The site on this target, a PB1 domain-containing protein from Gongylonema pulchrum, poses a problem of mixed chemistry. A helix offers small and hydrophobic side chains between charged ones, and the neighboring loops carry both acids and bases. A nanobody must cover the nonpolar surface without stranding those charges. Every structure and binding effect here is a prediction, plausible but never measured.

Target: MTMTTDASSSCIGIKWNHFGLFRRFQIPLSDAPERDIYKELLAKISTSVPDFSGRLAWKDEDGDMICFSSADEMRAAIAMCGDRLFRIHTIKGQHYLG

Starting nanobody: QVQLQESGGGLVQAGGSLRLSCAASGNTSDINLGGWYRQAPGKEREFVAAILYSGSTYYADSVKGRFTISRDNAKNTVYLQMNSLKPEDTAVYYCASGVPRYWGQGTQVTVSS

Folding the sequences together gives this model.
Amino acid sequence: MTMTTDASSSCIGIKWNHFGLFRRFQIPLSDAPERDIYKELLAKISTSVPDFSGRLAWKDEDGDMICFSSADEMRAAIAMCGDRLFRIHTIKGQHYLG
Amino acid sequence: QVQLQESGGGLVQAGGSLRLSCAASGNTSDINLGGWYRQAPGKEREFVAAILYSGSTYYADSVKGRFTISRDNAKNTVYLQMNSLKPEDTAVYYCASGVPRYWGQGTQVTVSS
């Protein structure tokens, strides 16, 4: 398949807080509703942390950490933030200590 | 490019209802990820409601149970049905799509007590 123009102009910026180590990158938010943007996020994360197994969360307006683990949940979070920068955090599962 | 045009705003008494529409034109695939936001004078823009490609809907806590977002894909239009309106719902309402990447110009909703 030949890549065409303009998909890159529809990007969401990601600011990822991995236990206090921040990285920024972009993920295309193209018009193809079948694209799994969550799997694309995990692929970008894997370039920095190859065996990543943490949970991902975003902070809502109440300051609560809200987990997401699907494209639908990720798109909902982006919409609720209403911002071109989507801020996410790795959180430890409660069972990491157990 | 996508052009978004809101309509349906106006003045209404508390307890009343309004239906906002957001019609998209141009390259319209992004309207399937539609959202409504609002901004009152002197305040930051806040999220109101979203409808995703899947048809799933999400609402701000302040509007849950009173507002309903829906979509008509044949018309490339997203709707916000606003019931039981309160003075604190007074704001300019914006539709947006994409990331959001595209914004409408806004429609004023004024709720008098």
């Amino acid at each position: 398949m030949t890549m065409t123009t303009d998909a890159s102009s529809s990007c969401i910026g990601i600011k990822w807080n991995h236990f206090g180590l921040f990285r920024r990158f972009q993920i295309p938010l193209s018009d193809a509703p079948e694209r799994d943007i969550y799997k694309e996020l995990l692929a970008k994360i894997s370039t920095s942390v190859p065996d990543f197994s943490g949970r991902l969360a975003w902070k809502d307006e109440d300051g609560d950490m809200i987990c997401f683990s699907s494209a639908d949940e990720m798109r909902a979070a982006i919409a609720m933030c209403g911002d071109r920068l989507f801020r996410i955090h790795t959180i430890k599962g409660q069972h990491y200590l157990g | 490019q996508v052009q978004l045009q809101e309509s349906g705003g106006g003045l209404v008494q508390a307890g009343g209802s309004l239906r906002l529409s957001c019609a998209a034109s141009g390259n319209t695939s992004d309207i399937n990820l539609g959202g409504w936001y609002r901004q009152a004078p002197g305040k930051e823009r806040e999220f109101v409601a979203a409808i995703l490609y899947s048809g799933s809907t999400y609402y701000a806590d302040s509007v849950k149970g009173r507002f309903t977002i829906s979509r008509d894909n044949a018309k490339n239009t997203v709707y916000l049905q606003m019931n039981s309106l309160k003075p604190e719902d007074t704001a300019v309402y914006y539709c947006a799509s994409g990331v959001p990447r595209y914004w409408g110009q806004g429609t004023q909703v004024t709720v008098s007590s």

Numbering runs sequentially along each chain, with no antibody scheme. At the start, binder Phe47, Leu52 and Tyr58 cover the target helix around Ala76 and Met80, while binder Tyr37 hydrogen-bonds to the backbone of target Ala79. In CDR3, Val99 meets target Ile12 and Leu29, and Pro100 meets target Gly82. Each round mutates the parent, the best design so far.

## Round 1

With S29H, D30R and Y53I plus Y58F, predicted binding is far weaker. No reliable pose emerges, so the cause is unclear. In the parent, Tyr53 rests against target Pro33 and Tyr58 against target Ala76 and Met80, while the CDR1 pair contributes little.

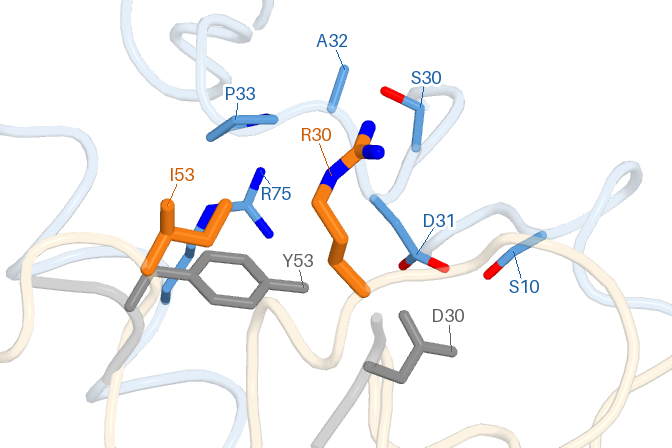
Y53I and D30R near target Asp31 and Pro33, with old side chains gray, new ones orange and target residues blue. In every panel, a dashed line is a polar contact in that particular model; the text counts only contacts that most of the models share.

## Round 2

P100L improves the modelled interface and becomes the parent. Proline reached only target Gly82; leucine also contacts Ile78, Asp83 and Arg84, and its backbone hydrogen-bonds to Arg84. Leucine offers a longer nonpolar side chain and the backbone NH that proline lacks, which probably outweighs binder Val99 losing target Ile12.

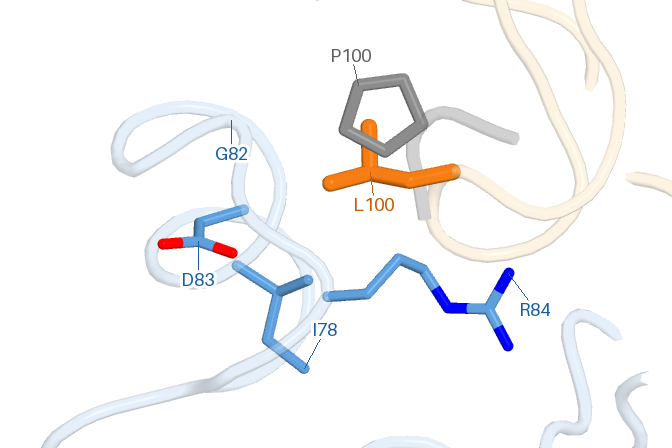
P100L with target Ile78, Gly82, Asp83 and Arg84.

## Round 3

D30E leaves predicted affinity essentially unchanged, and the parent stays. Either acid at this CDR1 position only grazes target Asp31. Binder Val99 gains a backbone hydrogen bond to target Arg84, without evident benefit.

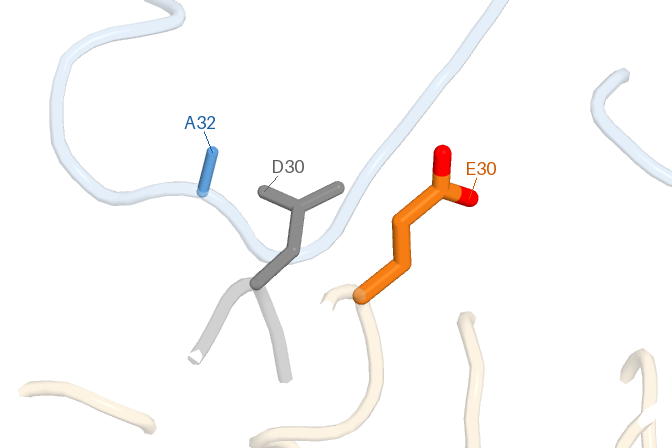
D30E beside target Ala32.

## Round 4

Combining I31H, N32K and Y58D makes predicted affinity fall sharply, with no dependable pose. Binder Asn32 had a backbone hydrogen bond to target Asp31, which binder Ile31 only brushed. Swapping the CDR2 ring over target Ala76 and Met80 for a charge is a plausible cost, though not isolated.

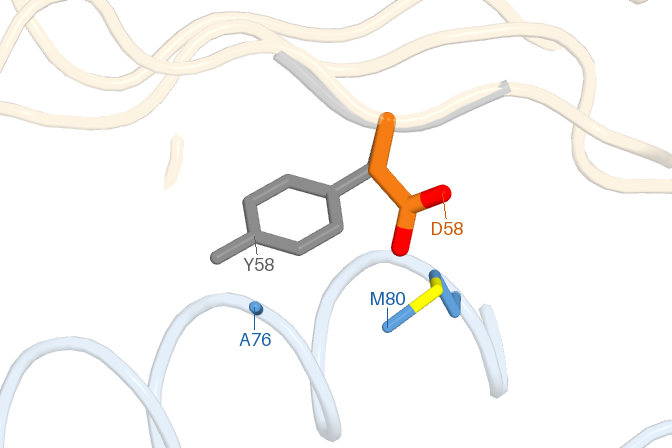
Y58D laid onto the parent's pose, with target Ala76 and Met80.

## Round 5

The set N32D, L33N, G98Q and L100R is computed to be highly unfavorable. The binder cannot be placed with confidence. Arginine would put a positive charge where leucine lay against target Ile78 and Arg84, one possible problem among several.

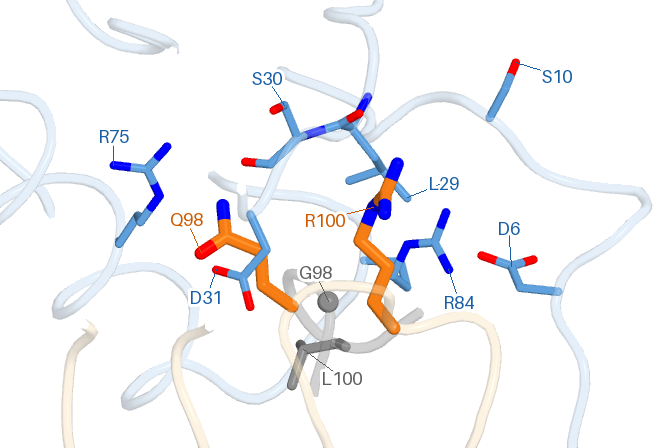
L100R and G98Q laid onto the parent's pose, near target Asp31, Arg75 and Arg84.

## Round 6

Under N32D, G98A, L100N and Y102W, the modelled interface deteriorates badly. The pose shifts, and binder Asp32 forms a salt bridge with target Arg75. However, Asn100 trades leucine's broad contact for a hydrogen bond to the target's Gly82 backbone, and Ala98 and Trp102 find no steady partner. The polar gains seem not to repay the lost packing.

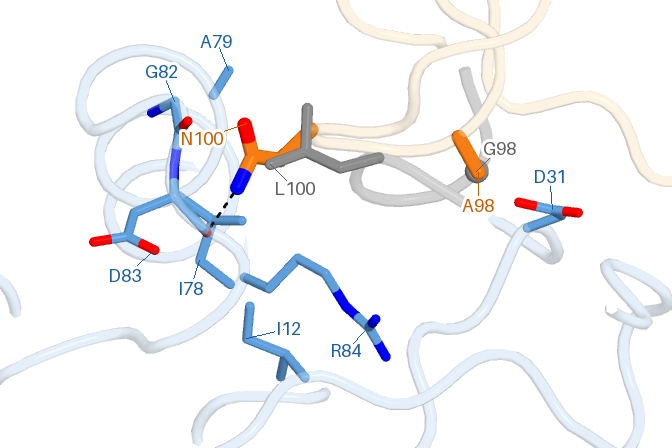
L100N and G98A with target Asp31, Ile78, Gly82 and Arg84.

## Round 7

Predicted binding is stronger with D30S, N32Y and V99L, and all are carried forward. Tyr32 keeps the backbone bond to target Asp31 and extends over Ala32 and Pro33. Leu99 retains target Leu29 and trades Asp31 for Arg75 and Ile78, while binder Leu33 gains a backbone bond to target Asp31. Ser30 remains marginal. Wider nonpolar coverage is the likely benefit, though no mutation is tested alone.

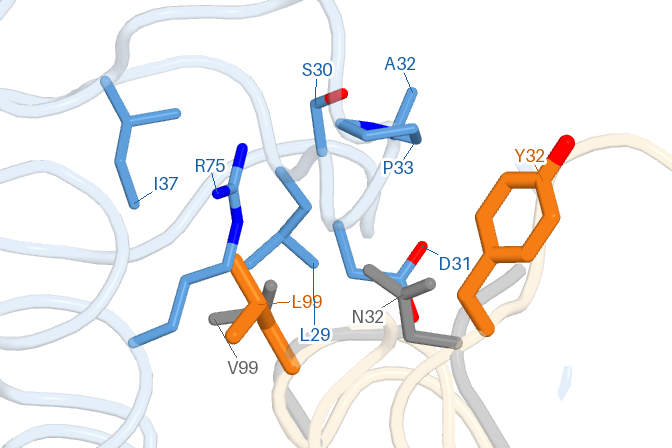
V99L and N32Y with target Leu29, Asp31, Pro33 and Arg75.

## Round 8

Together, Y32G, Y53S and G98D are computed to be about neutral, so the parent is kept. Removing the rings costs their contacts around target Pro33, and binder Leu33 releases target Asp31. In the shifted pose, Asp98 forms a salt bridge with target Arg75, and binder Arg101 forms one with target Asp31. Charge pairing appears to offset the losses.

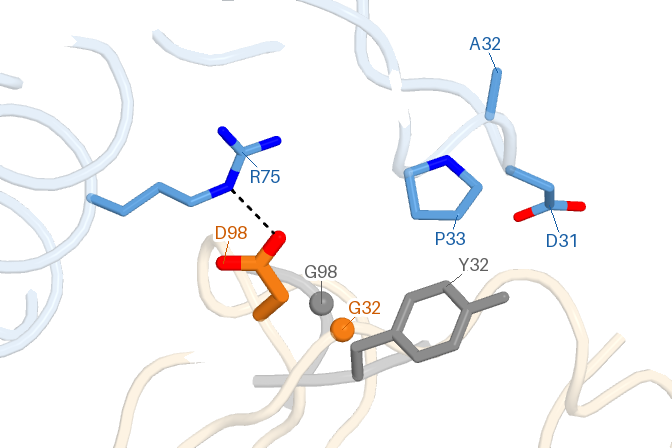
Y32G and G98D with target Asp31, Ala32, Pro33 and Arg75.

## Round 9

L99I, R101F and Y102P make predicted binding much weaker. The pose moves, and Ile99 keeps only target Ile78 of leucine's partners. Phe101 gives up target Leu29 and, like Pro102, lies by target Asp6. Branching at position 99 and proline's rigidity may reshape CDR3 unhelpfully.

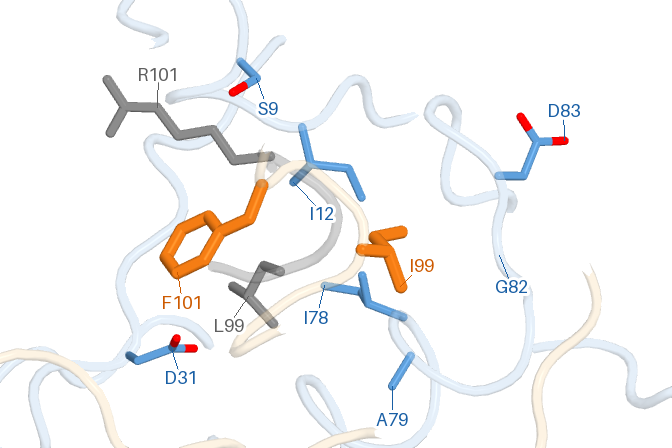
L99I and R101F with target Ile12, Asp31 and Ile78.

## Round 10

Predicted affinity falls with G98Y. The ring only skims target Asp31 and Arg75, while binder Tyr32 and Leu33 lose their backbone bonds to that aspartate. Its bulk seems to disturb CDR1 without gaining much contact of its own.

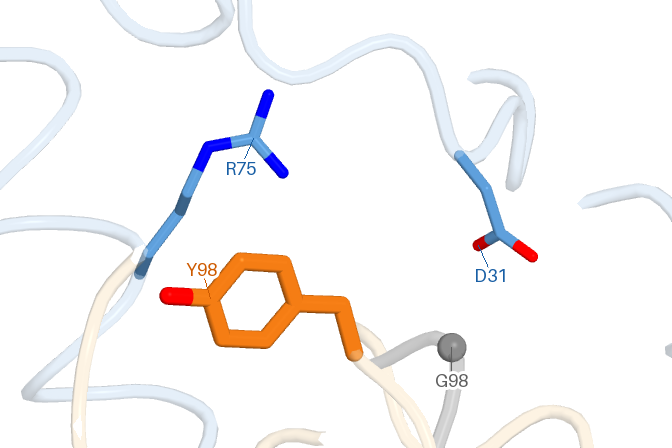
G98Y with target Asp31 and Arg75.

## Round 11

With Y32N, G34I, Y53S and G98D, the modelled interface improves, giving a new parent. The pose shifts: Asp98 pairs with target Arg75, Asn32 leaves target Asp31 to lie against that arginine, and Ser53 no longer reaches target Pro33. Binder Leu99 now sits among target Ile12, Leu29 and Ile37, and binder Arg101 pairs with target Asp31.

This design differs from the round 8 variant only in Asn32 and Ile34, so one or both supply the advantage. Ile34 has no steady target contact, so any effect it has is presumably indirect.

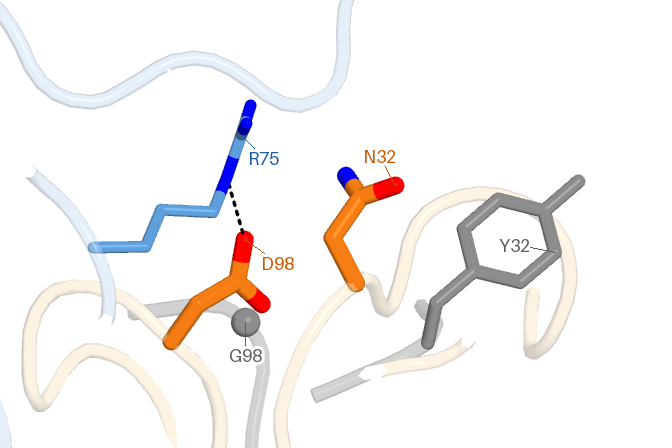
Y32N and G98D with target Arg75, the old binder laid onto the new pose.

## Round 12

Y58V, L99V and R101W are computed to be strongly unfavorable, leaving no trustworthy pose. The valines shorten side chains that covered the target's helix and its Ile12, Leu29 and Ile37 cluster. Tryptophan cannot replace arginine's salt bridge to target Asp31. Any of these could matter.

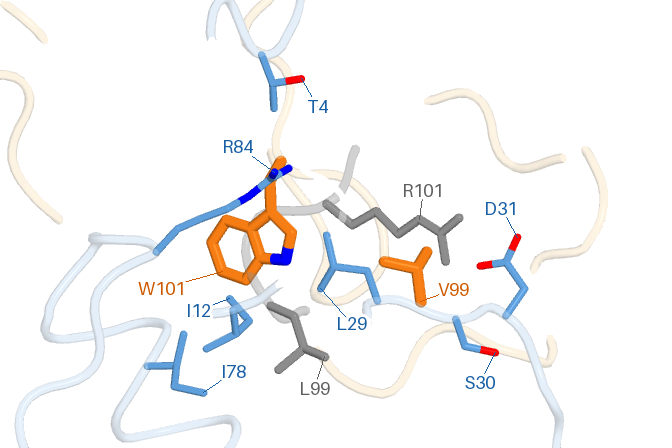
R101W and L99V laid onto the parent's pose, with target Ile12, Leu29 and Asp31.

## Round 13

Predicted affinity drops steeply with L52I, L100F, R101F and Y102R. In a shifted pose, Ile52 still touches target Asp72, and Phe100 covers leucine's patch but lacks the backbone bond to target Arg84. Phe101 and Arg102 lose the salt bridge and hydrogen bond to target Asp31, and binder Arg45 releases target Gly82. Lost polar anchoring probably contributes.

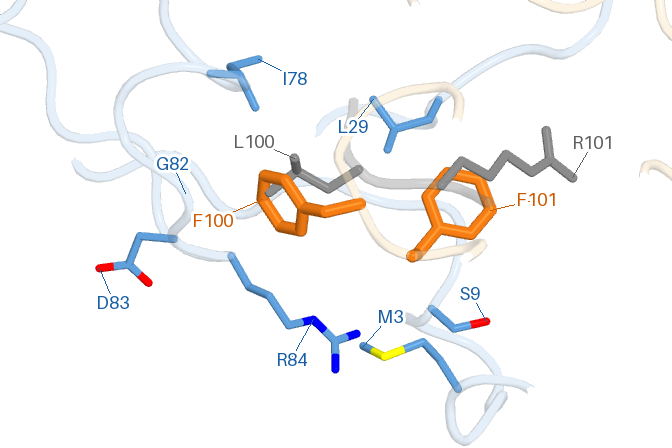
L100F and R101F with target Leu29, Ile78, Gly82 and Arg84.

## Round 14

After N32D, L99A and R101N, the modelled interface deteriorates severely. The binder shifts, with Ala99 keeping only target Leu29 and Asn101 leaving target Asp31 for Ser9. Asp32 pairs with target Arg75 but also approaches target Asp72, so repulsion may erode that gain.

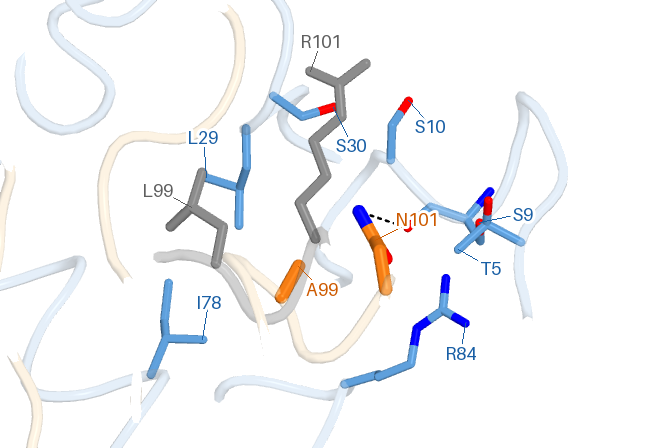
R101N and L99A with target Ser9, Leu29 and Ser30.

## Round 15

N27S, Y58F, L99R and L100E yield far weaker predicted binding, and the pose is uncertain. Asn27 was peripheral, and Phe58 loses only a hydroxyl. Charging both CDR3 leucines is the more obvious suspect, although Y58F also appeared in round 1 and cannot be cleared.

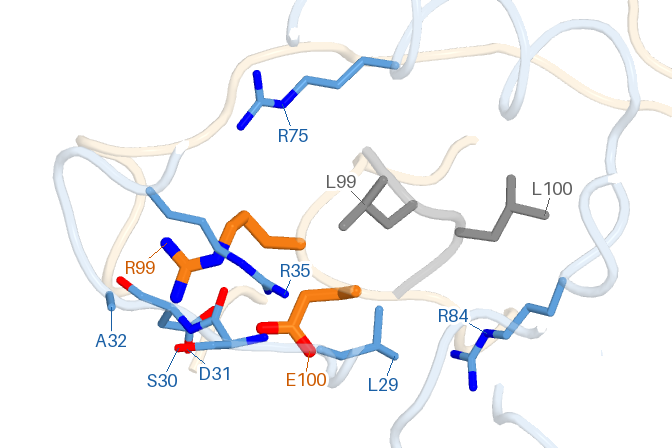
L99R and L100E laid onto the parent's pose, near target Leu29, Arg75 and Arg84.

## Round 16

With D98E, L99V and R101D, predicted affinity falls a long way. Glu98 preserves the salt bridge to target Arg75, but the pose shifts and Val99 leaves the hydrophobic cluster for target Ser10. Asp101 pairs with target Arg84 instead of Asp31. Salt bridges alone apparently do not secure the parent's fit.

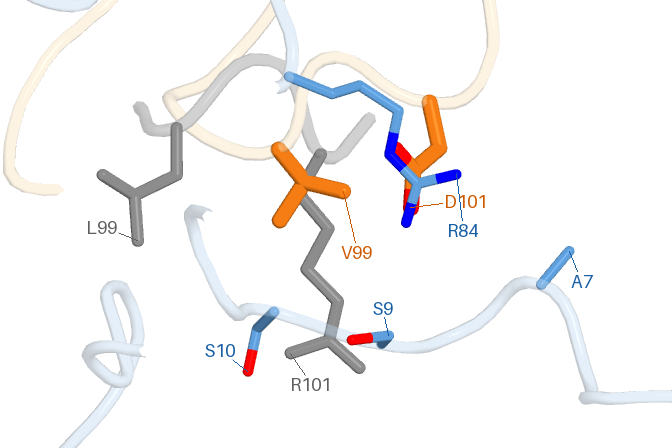
L99V and R101D with target Ser10 and Arg84, the old binder laid onto the new pose.

## What the target wants

The best design comes from round 11, with a confidently modelled interface and far stronger predicted binding than the start. It carries D30S, G34I, Y53S, G98D, V99L and P100L, with position 32 back to asparagine.

Final nanobody: QVQLQESGGGLVQAGGSLRLSCAASGNTSSINLIGWYRQAPGKEREFVAAILSSGSTYYADSVKGRFTISRDNAKNTVYLQMNSLKPEDTAVYYCASDLLRYWGQGTQVTVSS

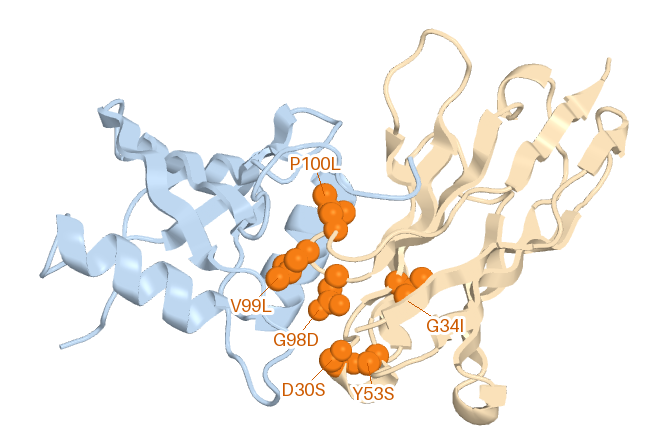
The final complex, target pale blue and binder pale orange, with side chains that differ from the start as orange spheres.

The predictions favor a CDR3 with a nonpolar center and charged flanks. Leu99 fills the target's Ile12, Leu29 and Ile37 cluster, while Leu100 lies along target Gly82 to Arg84 and makes a backbone bond. Asp98 complements target Arg75, and Arg101 and Tyr102 engage target Asp31. Only Leu100's benefit is shown in isolation.

The predictions also favor keeping binder Phe47 and Tyr58 as aromatic cover for the target helix around Met80, with Tyr37 and Arg45 hydrogen-bonding to the target backbone. Binder positions 30 and 53 accept a small serine.

They disfavor a bulky ring at binder position 98 and proline at 100. More tentatively, since these changes came in combinations, they argue against shortening or charging the CDR3 leucines, replacing Tyr58, or removing the positive charge at 101.